Biochemist: The site on our target, a Knr4/Smi1-like domain-containing protein from Bacillota, mixes carboxylates with aromatic rings. How does an antibody Fv cover the greasy parts without stranding charges away from water?

Target: MSFNLMSLQAMEKSKGYFQNRNALLTEFPEYFTDEDIEEMKDERIKPYLFNKKWIPFAEYCDSCFLMLDFDPAKEGKEGQIICYIHDPDEVIYAAESLTKLIEGIMEEIE

Starting Fv: VH: EVQLQQSGAELVKPGASVKLSCTASGFDIYDAYIHWVKQRPEQGLEWIGRIVAALGSIKYDPKFQGKATITADTSSNSAYLQLSSLTSEDTAVYYCSREIGFEGLAYWGQGTLVTVSA VL: DIQMTQSPSSLSASLGGKVTITCKASQDVLLDLAWYQHKPGKGPRLLIHYASTLAPGIPSRFSGSGSGRDYSFSISNLEPEDIATYYCLQGIRGLTFGGGTKLEIK

Folding the sequences together gives this model.
Amino acid sequence: MSFNLMSLQAMEKSKGYFQNRNALLTEFPEYFTDEDIEEMKDERIKPYLFNKKWIPFAEYCDSCFLMLDFDPAKEGKEGQIICYIHDPDEVIYAAESLTKLIEGIMEEIE
Amino acid sequence: EVQLQQSGAELVKPGASVKLSCTASGFDIYDAYIHWVKQRPEQGLEWIGRIVAALGSIKYDPKFQGKATITADTSSNSAYLQLSSLTSEDTAVYYCSREIGFEGLAYWGQGTLVTVSA
Amino acid sequence: DIQMTQSPSSLSASLGGKVTITCKASQDVLLDLAWYQHKPGKGPRLLIHYASTLAPGIPSRFSGSGSGRDYSFSISNLEPEDIATYYCLQGIRGLTFGGGTKLEIK
């Protein structure tokens, strides 16, 4: 298991990509069909592709980004960890908190 | 030094299958995004799909669903593209490439020519 | 599927001149657009990523701009080594290349 905390340079770069504006999945019907959106549905995560309250903090694999989610859906919690998977772009749930994410990583290291 | 070394040219008959390899050096393919891209003469570049072994995630362009099978073997640090039921439309150069975040497809293999001929 | 319309399909220009190539996406690609140079017998070469950022080692005579659905790529002070086919690539939902632009220098 490996992830790397973002440098200040990486955070500046991600601001132009992840935090430029709120972008709903429904705004991009040629990327995301109704079926794609239904498959991506998670009651803890609002149906955005990008959200200004999603704070990237780590890179996981080449093009996967871990983010703190400060705008969760009704079944989610503030500060939950979500993962942005690039190409094709998806947002998935990772952990209910940074503490829980780290605890899960430490169990796999064993 | 990041490098992707692809297997040699293939001459195959219609209806057969072929499996192309892409071996990484300078990085661990387990954590990498490895893409496959097709280039037919005069037809430009087409994305086939990609694999991320660490996520257990494989995605294909719909046009290649059923035609292409992408796999990886971390023990050999290699990714593979298998093409089935070959036709003349499959005659092309096939590239593997490593995606790096917002930098896109930053590293490319040298390409493998597949020629489908009766 | 997203469509990438690249124009023109071919160009002929003089050494030392400037060319501009455009890509129009069928939907907003949110700056996730790259430009590649492709020469026969070699893998493509990344020139520009995230619409306007030069890849490492790429000379500043290459440039990119744009937002939303509309993107441009320019080469100034053309050199013989710039003879190639150029492609845009969007990466929001899968990867879609533009149709390519063959550049010849007369």

Structural biologist: Every structure and change in binding we discuss is predicted, not measured. H: and L: mark the binder's heavy and light chains, each numbered sequentially; target residues have no prefix.

Biochemist: H:Ala32 grazes Asp62, while H:Lys59 rests on Pro88 and pairs with Glu90. Tell me if H:A32P + H:K59G compromises binding.

Structural biologist: Yes, predicted binding is compromised, and no reliable pose emerges. Proline may distort the loop, or the salt bridge may be missed. The starting design remains the parent.

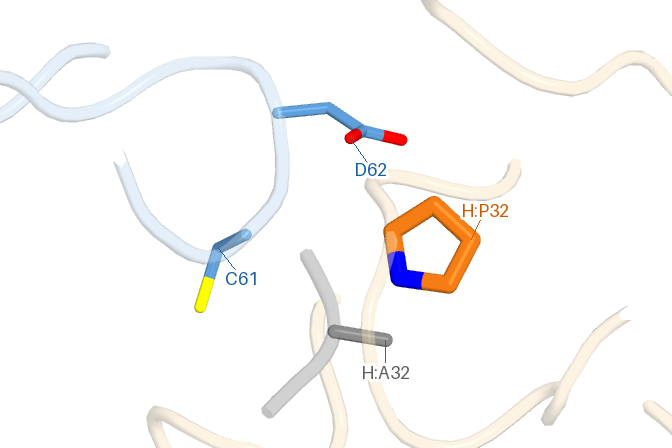
H:A32P near Cys61 and Asp62, with the old side chain gray, the new one orange and target residues blue. Throughout, dashed lines are the polar contacts of just the one model drawn; the text goes by what most predictions agree on, which may be fewer bonds.

Biochemist: H:Glu99 hydrogen-bonds to Ser63 but sits near negative Asp87. L:Asp28 pairs with Arg21, and its backbone bonds to Tyr31. Would H:E99D + L:D28S make the binder better?

Structural biologist: Probably not; it looks worse in the prediction. Without a trustworthy pose, I can't blame either substitution.

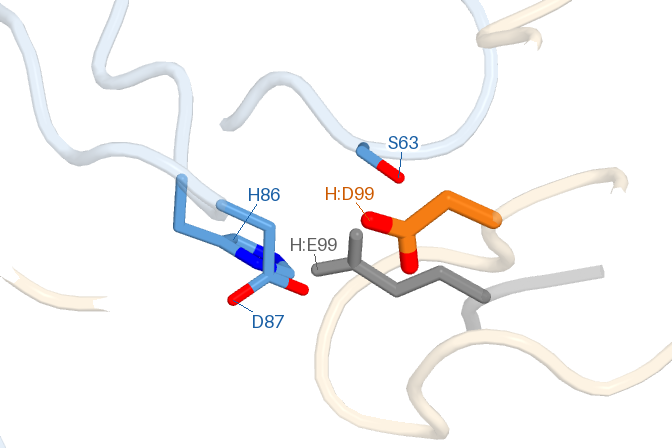
H:E99D with target Ser63, His86 and Asp87.

Biochemist: L:Ile92 lies against Tyr31 and Phe50. Changing it along with that glutamate, what happens to binding if we go with H:E99A + L:I92T?

Structural biologist: Nothing really; predicted binding is roughly unchanged. Alanine loses the Ser63 hydrogen bond, and threonine keeps Tyr31 but loses Phe50. Less repulsion from Asp87 may compensate.

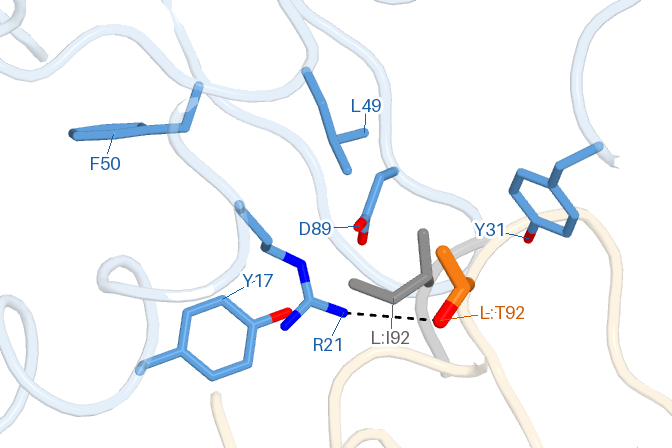
L:I92T with target Tyr31, Phe50 and Asp89.

Biochemist: H:Asp31 shares a backbone hydrogen bond with Asp62; L:Asp32 bonds to His86, close to Asp87. Does H:D31H + L:D32Y represent an improvement in binding?

Structural biologist: Yes, a predicted improvement, and this becomes the parent. Histidine keeps the backbone bond and adds packing against Tyr60 and Cys61. Tyrosine leans on His86 and hydrogen-bonds to Tyr84. Trading acids for rings plausibly suits this acidic surface, though the two contributions can't be separated.

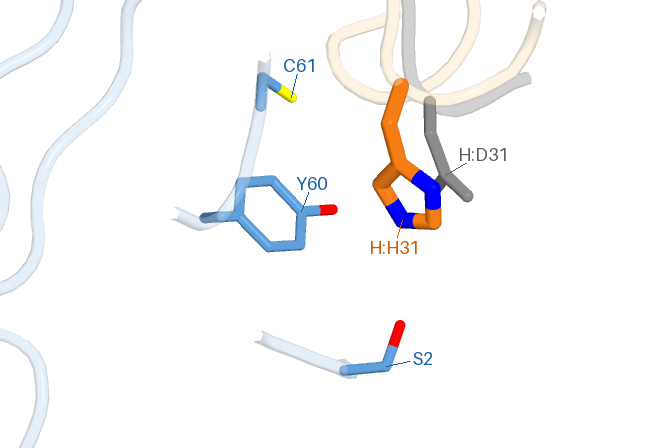
H:D31H with target Tyr60 and Cys61.

Biochemist: L:Tyr50 rests against Tyr17. Would L:Y50H bind better or worse than the parent?

Structural biologist: Neither; it computes about the same. Histidine also touches Tyr17, so a smaller ring seems sufficient. The parent keeps tyrosine.

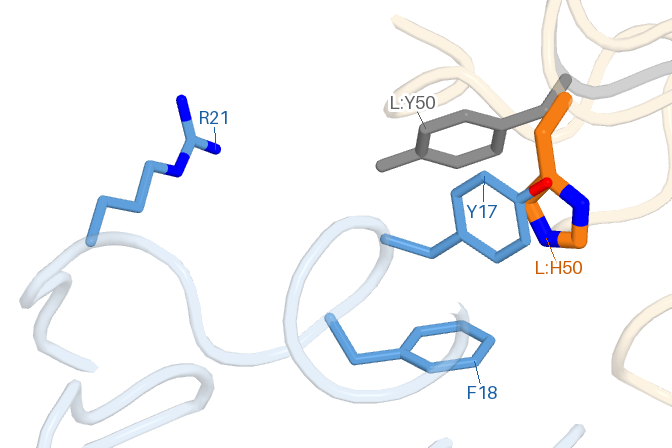
L:Y50H with target Tyr17, Phe18 and Arg21.

Biochemist: H:Tyr33 touches Ser63, Cys64 and His86 and hydrogen-bonds to the His86 backbone. The backbone of L:Gly91 also bonds to His86. Is H:Y33F + L:G91R a weaker or stronger partner?

Structural biologist: Far weaker, the prediction suggests. Phenylalanine still packs but loses the His86 bond. The arginine pairs with Asp87, while H:Arg50 and H:Lys59 lose their bridges to it. Either the missing hydroxyl or that competition could be responsible.

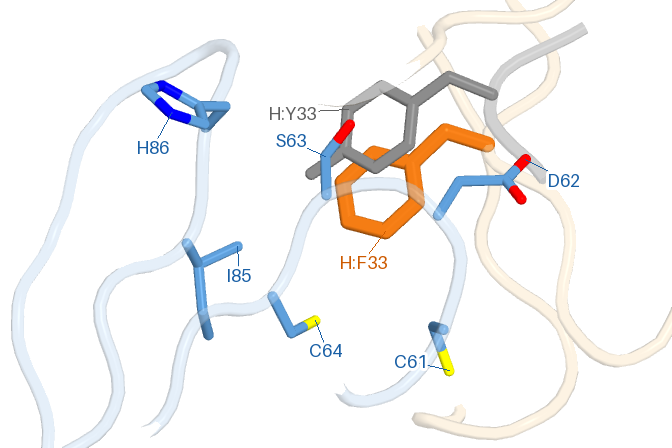
H:Y33F with target Ser63, Cys64 and His86.

Biochemist: H:Leu55 covers Tyr60 and Cys61, and H:Phe102 nestles among Tyr17, Phe18 and Phe65. Tell me if H:L55G + H:F102M compromises binding.

Structural biologist: Yes, modelled binding is compromised. Glycine makes no lasting contact; methionine keeps Tyr17 and Phe18 but exchanges Phe65 for Tyr84. Reduced hydrophobic packing at either position is a likely cause.

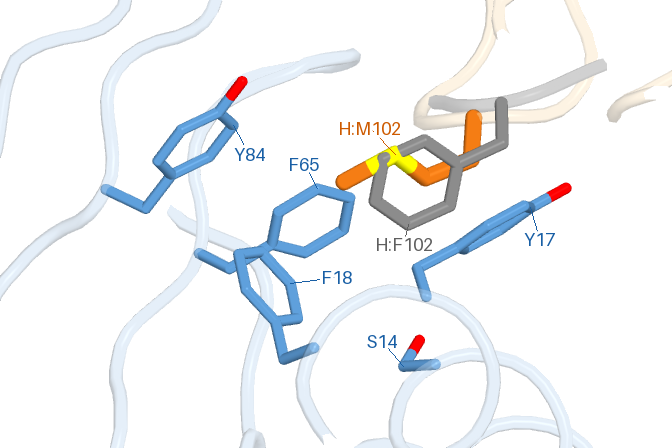
H:F102M with target Tyr17, Phe18, Phe65 and Tyr84.

Biochemist: H:Arg50 forms a salt bridge with Asp87 and bonds to its backbone. Would H:R50H make the binder better?

Structural biologist: Probably not; the prediction looks worse. Histidine only brushes Asp87, presumably being too short and too seldom charged to replace arginine.

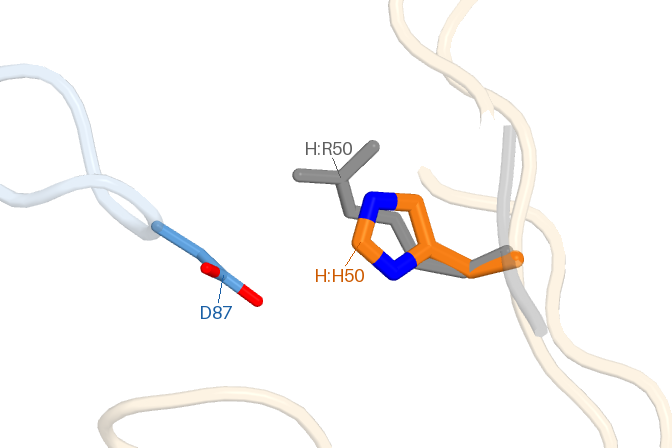
H:R50H with target Asp87.

Biochemist: L:Leu30 touches Phe28. What happens to binding if we go with L:L30Y?

Structural biologist: It is predicted to improve, making this mutant the parent. Tyrosine reaches both Phe28 and Tyr31. Its broad ring probably covers that aromatic patch better, although contacts elsewhere shift too.

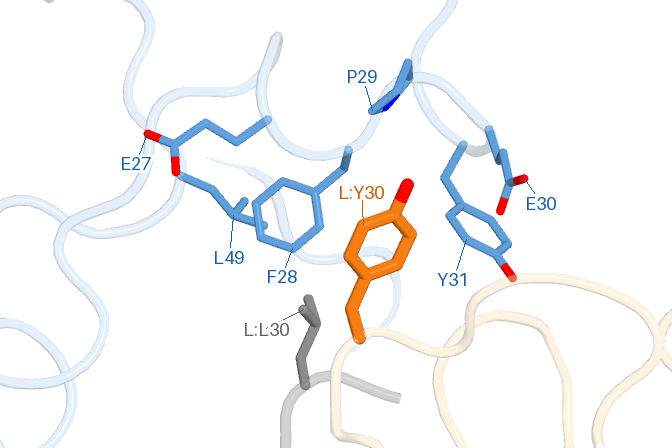
L:L30Y with target Phe28, Pro29, Glu30 and Tyr31.

Biochemist: H:Tyr33 still bonds to the His86 backbone, and H:Arg50 holds Asp87. Does H:Y33I + H:R50Y represent an improvement?

Structural biologist: No, a predicted regression. Isoleucine touches Asp62 and Ser63 but loses His86. The new tyrosine hydrogen-bonds to Asp87 without balancing its charge. Both losses may matter.

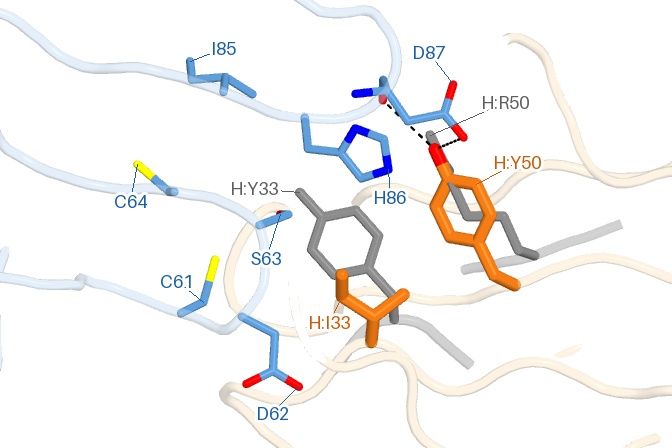
H:Y33I + H:R50Y with target Asp62, Ser63, His86 and Asp87.

Biochemist: H:His31 lies against Tyr60 and Cys61. Would H:H31S bind better or worse than the parent?

Structural biologist: Neither; expect about the same. Serine gives up Tyr60 but keeps Cys61 and the backbone bond to Asp62, so the ring seems dispensable. The parent retains histidine.

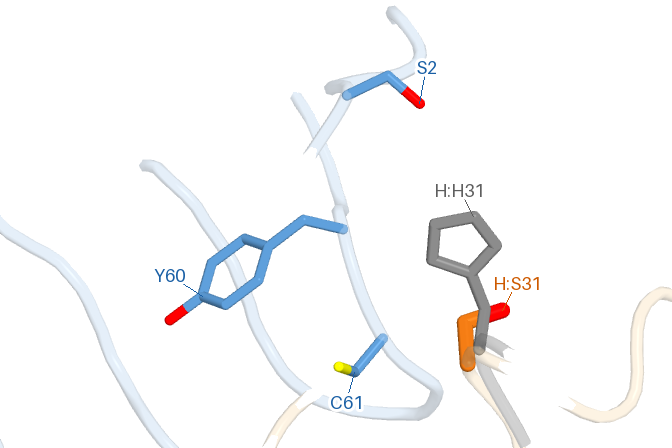
H:H31S with target Tyr60 and Cys61.

Biochemist: H:Tyr33 contacts Asp62, Cys64 and His86. Is the H:Y33F single mutant a weaker or stronger partner?

Structural biologist: Far weaker, it appears from the prediction, with no dependable pose to inspect. Only the hydroxyl is removed, which suggests that its bond to the His86 backbone matters greatly.

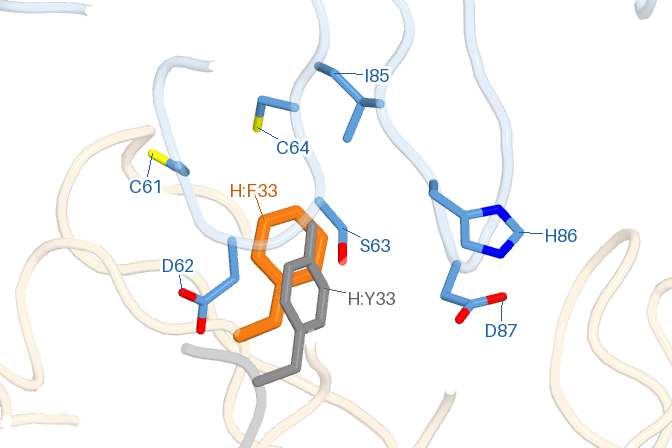
H:Y33F with target Asp62, Cys64 and His86.

Biochemist: Take that same tyrosine along with L:Tyr50, which now rests on Arg21. Tell me if H:Y33R + L:Y50F compromises binding.

Structural biologist: No, predicted binding is intact and about level, so the parent stays. Arginine hydrogen-bonds to Ser63 and pairs with Asp87, perhaps replacing tyrosine's polar anchor. Phenylalanine contacts Tyr17 and Arg21.

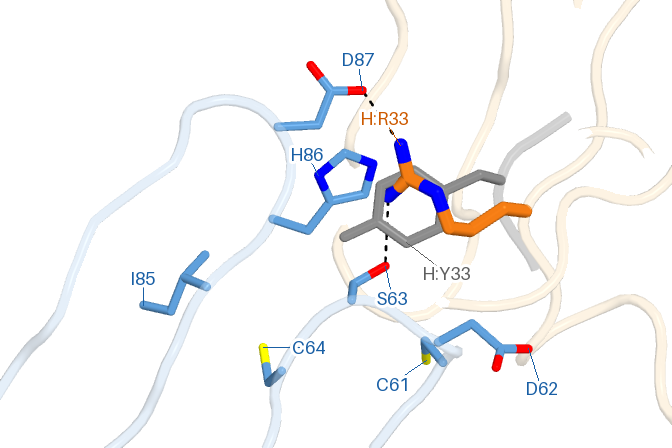
H:Y33R with target Asp62, Ser63 and Asp87.

Biochemist: Through their backbones, H:Gly101 bonds to Ser63, and L:Asp28 to Glu30 and Tyr31. Would H:G101E + L:D28S make the binder better?

Structural biologist: Probably not; modelled binding looks unchanged, and neither substitution is kept. Glutamate hydrogen-bonds to Tyr84 and His86 but approaches Asp89, where repulsion may cancel the gain. Serine retains only the Tyr31 bond.

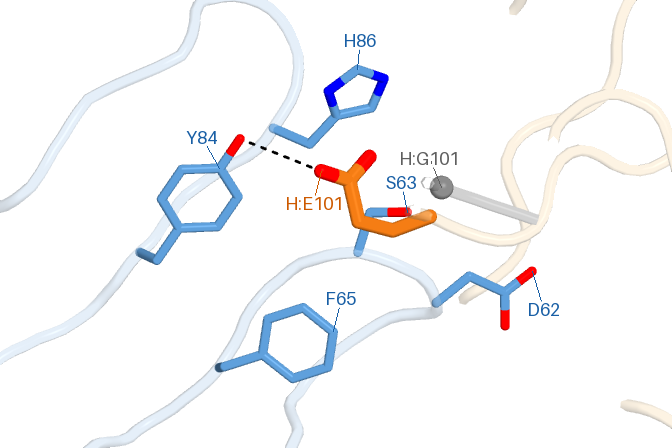
H:G101E with target Ser63, Tyr84 and His86.

Biochemist: So the parent still has H:Tyr33 on His86 and H:Gly101 on Ser63. Does H:Y33R + H:G101I change binding, and which way?

Structural biologist: It improves in the prediction, and both are kept. Arginine again engages Ser63 and Asp87, while isoleucine fits against Asp62, Ser63, Phe65, Tyr84 and His86. Filling that space without adding negative charge may explain the gain, but no mutant tests isoleucine alone.

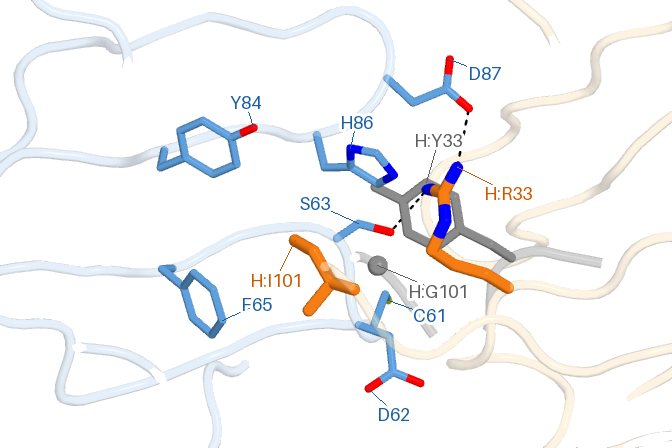
H:Y33R + H:G101I with target Ser63, Phe65, Tyr84, His86 and Asp87.

Biochemist: Which design comes out best overall?

Structural biologist: That one, carrying H:D31H + H:Y33R + H:G101I + L:L30Y + L:D32Y. It is predicted to bind far better than the start, with a confidently modelled interface.

Final Fv: VH: EVQLQQSGAELVKPGASVKLSCTASGFDIYHARIHWVKQRPEQGLEWIGRIVAALGSIKYDPKFQGKATITADTSSNSAYLQLSSLTSEDTAVYYCSREIIFEGLAYWGQGTLVTVSA VL: DIQMTQSPSSLSASLGGKVTITCKASQDVYLYLAWYQHKPGKGPRLLIHYASTLAPGIPSRFSGSGSGRDYSFSISNLEPEDIATYYCLQGIRGLTFGGGTKLEIK

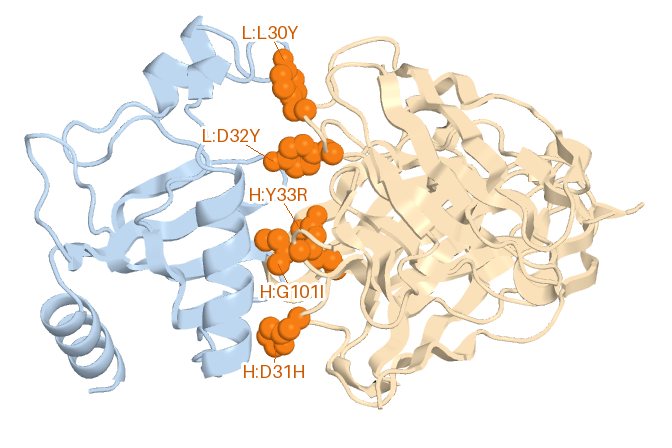
The whole final complex, with the target pale blue, the binder pale orange and side chains that differ from the start as orange spheres.

Biochemist: What does this target want from a binder?

Structural biologist: The predictions favor positive charges facing its acids: H:Arg33, H:Arg50 and H:Lys59 surround Asp87, and H:Arg98 meets Asp62. They also favor hydrophobic bulk on its rings, with H:Ile101 and H:Phe102 against Phe65 and Tyr84, H:Leu55 on Tyr60, and L:Tyr30 on Phe28. There is latitude at H:31, which accepts serine, and at L:50, which accepts other rings.

They argue against phenylalanine at H:33, which seems to need a long side chain with a hydrogen-bonding tip, and against giving up arginine at H:50. More tentatively, since the evidence comes from paired substitutions, they discourage trimming the hydrophobic contacts or placing acids beside the target's aspartates.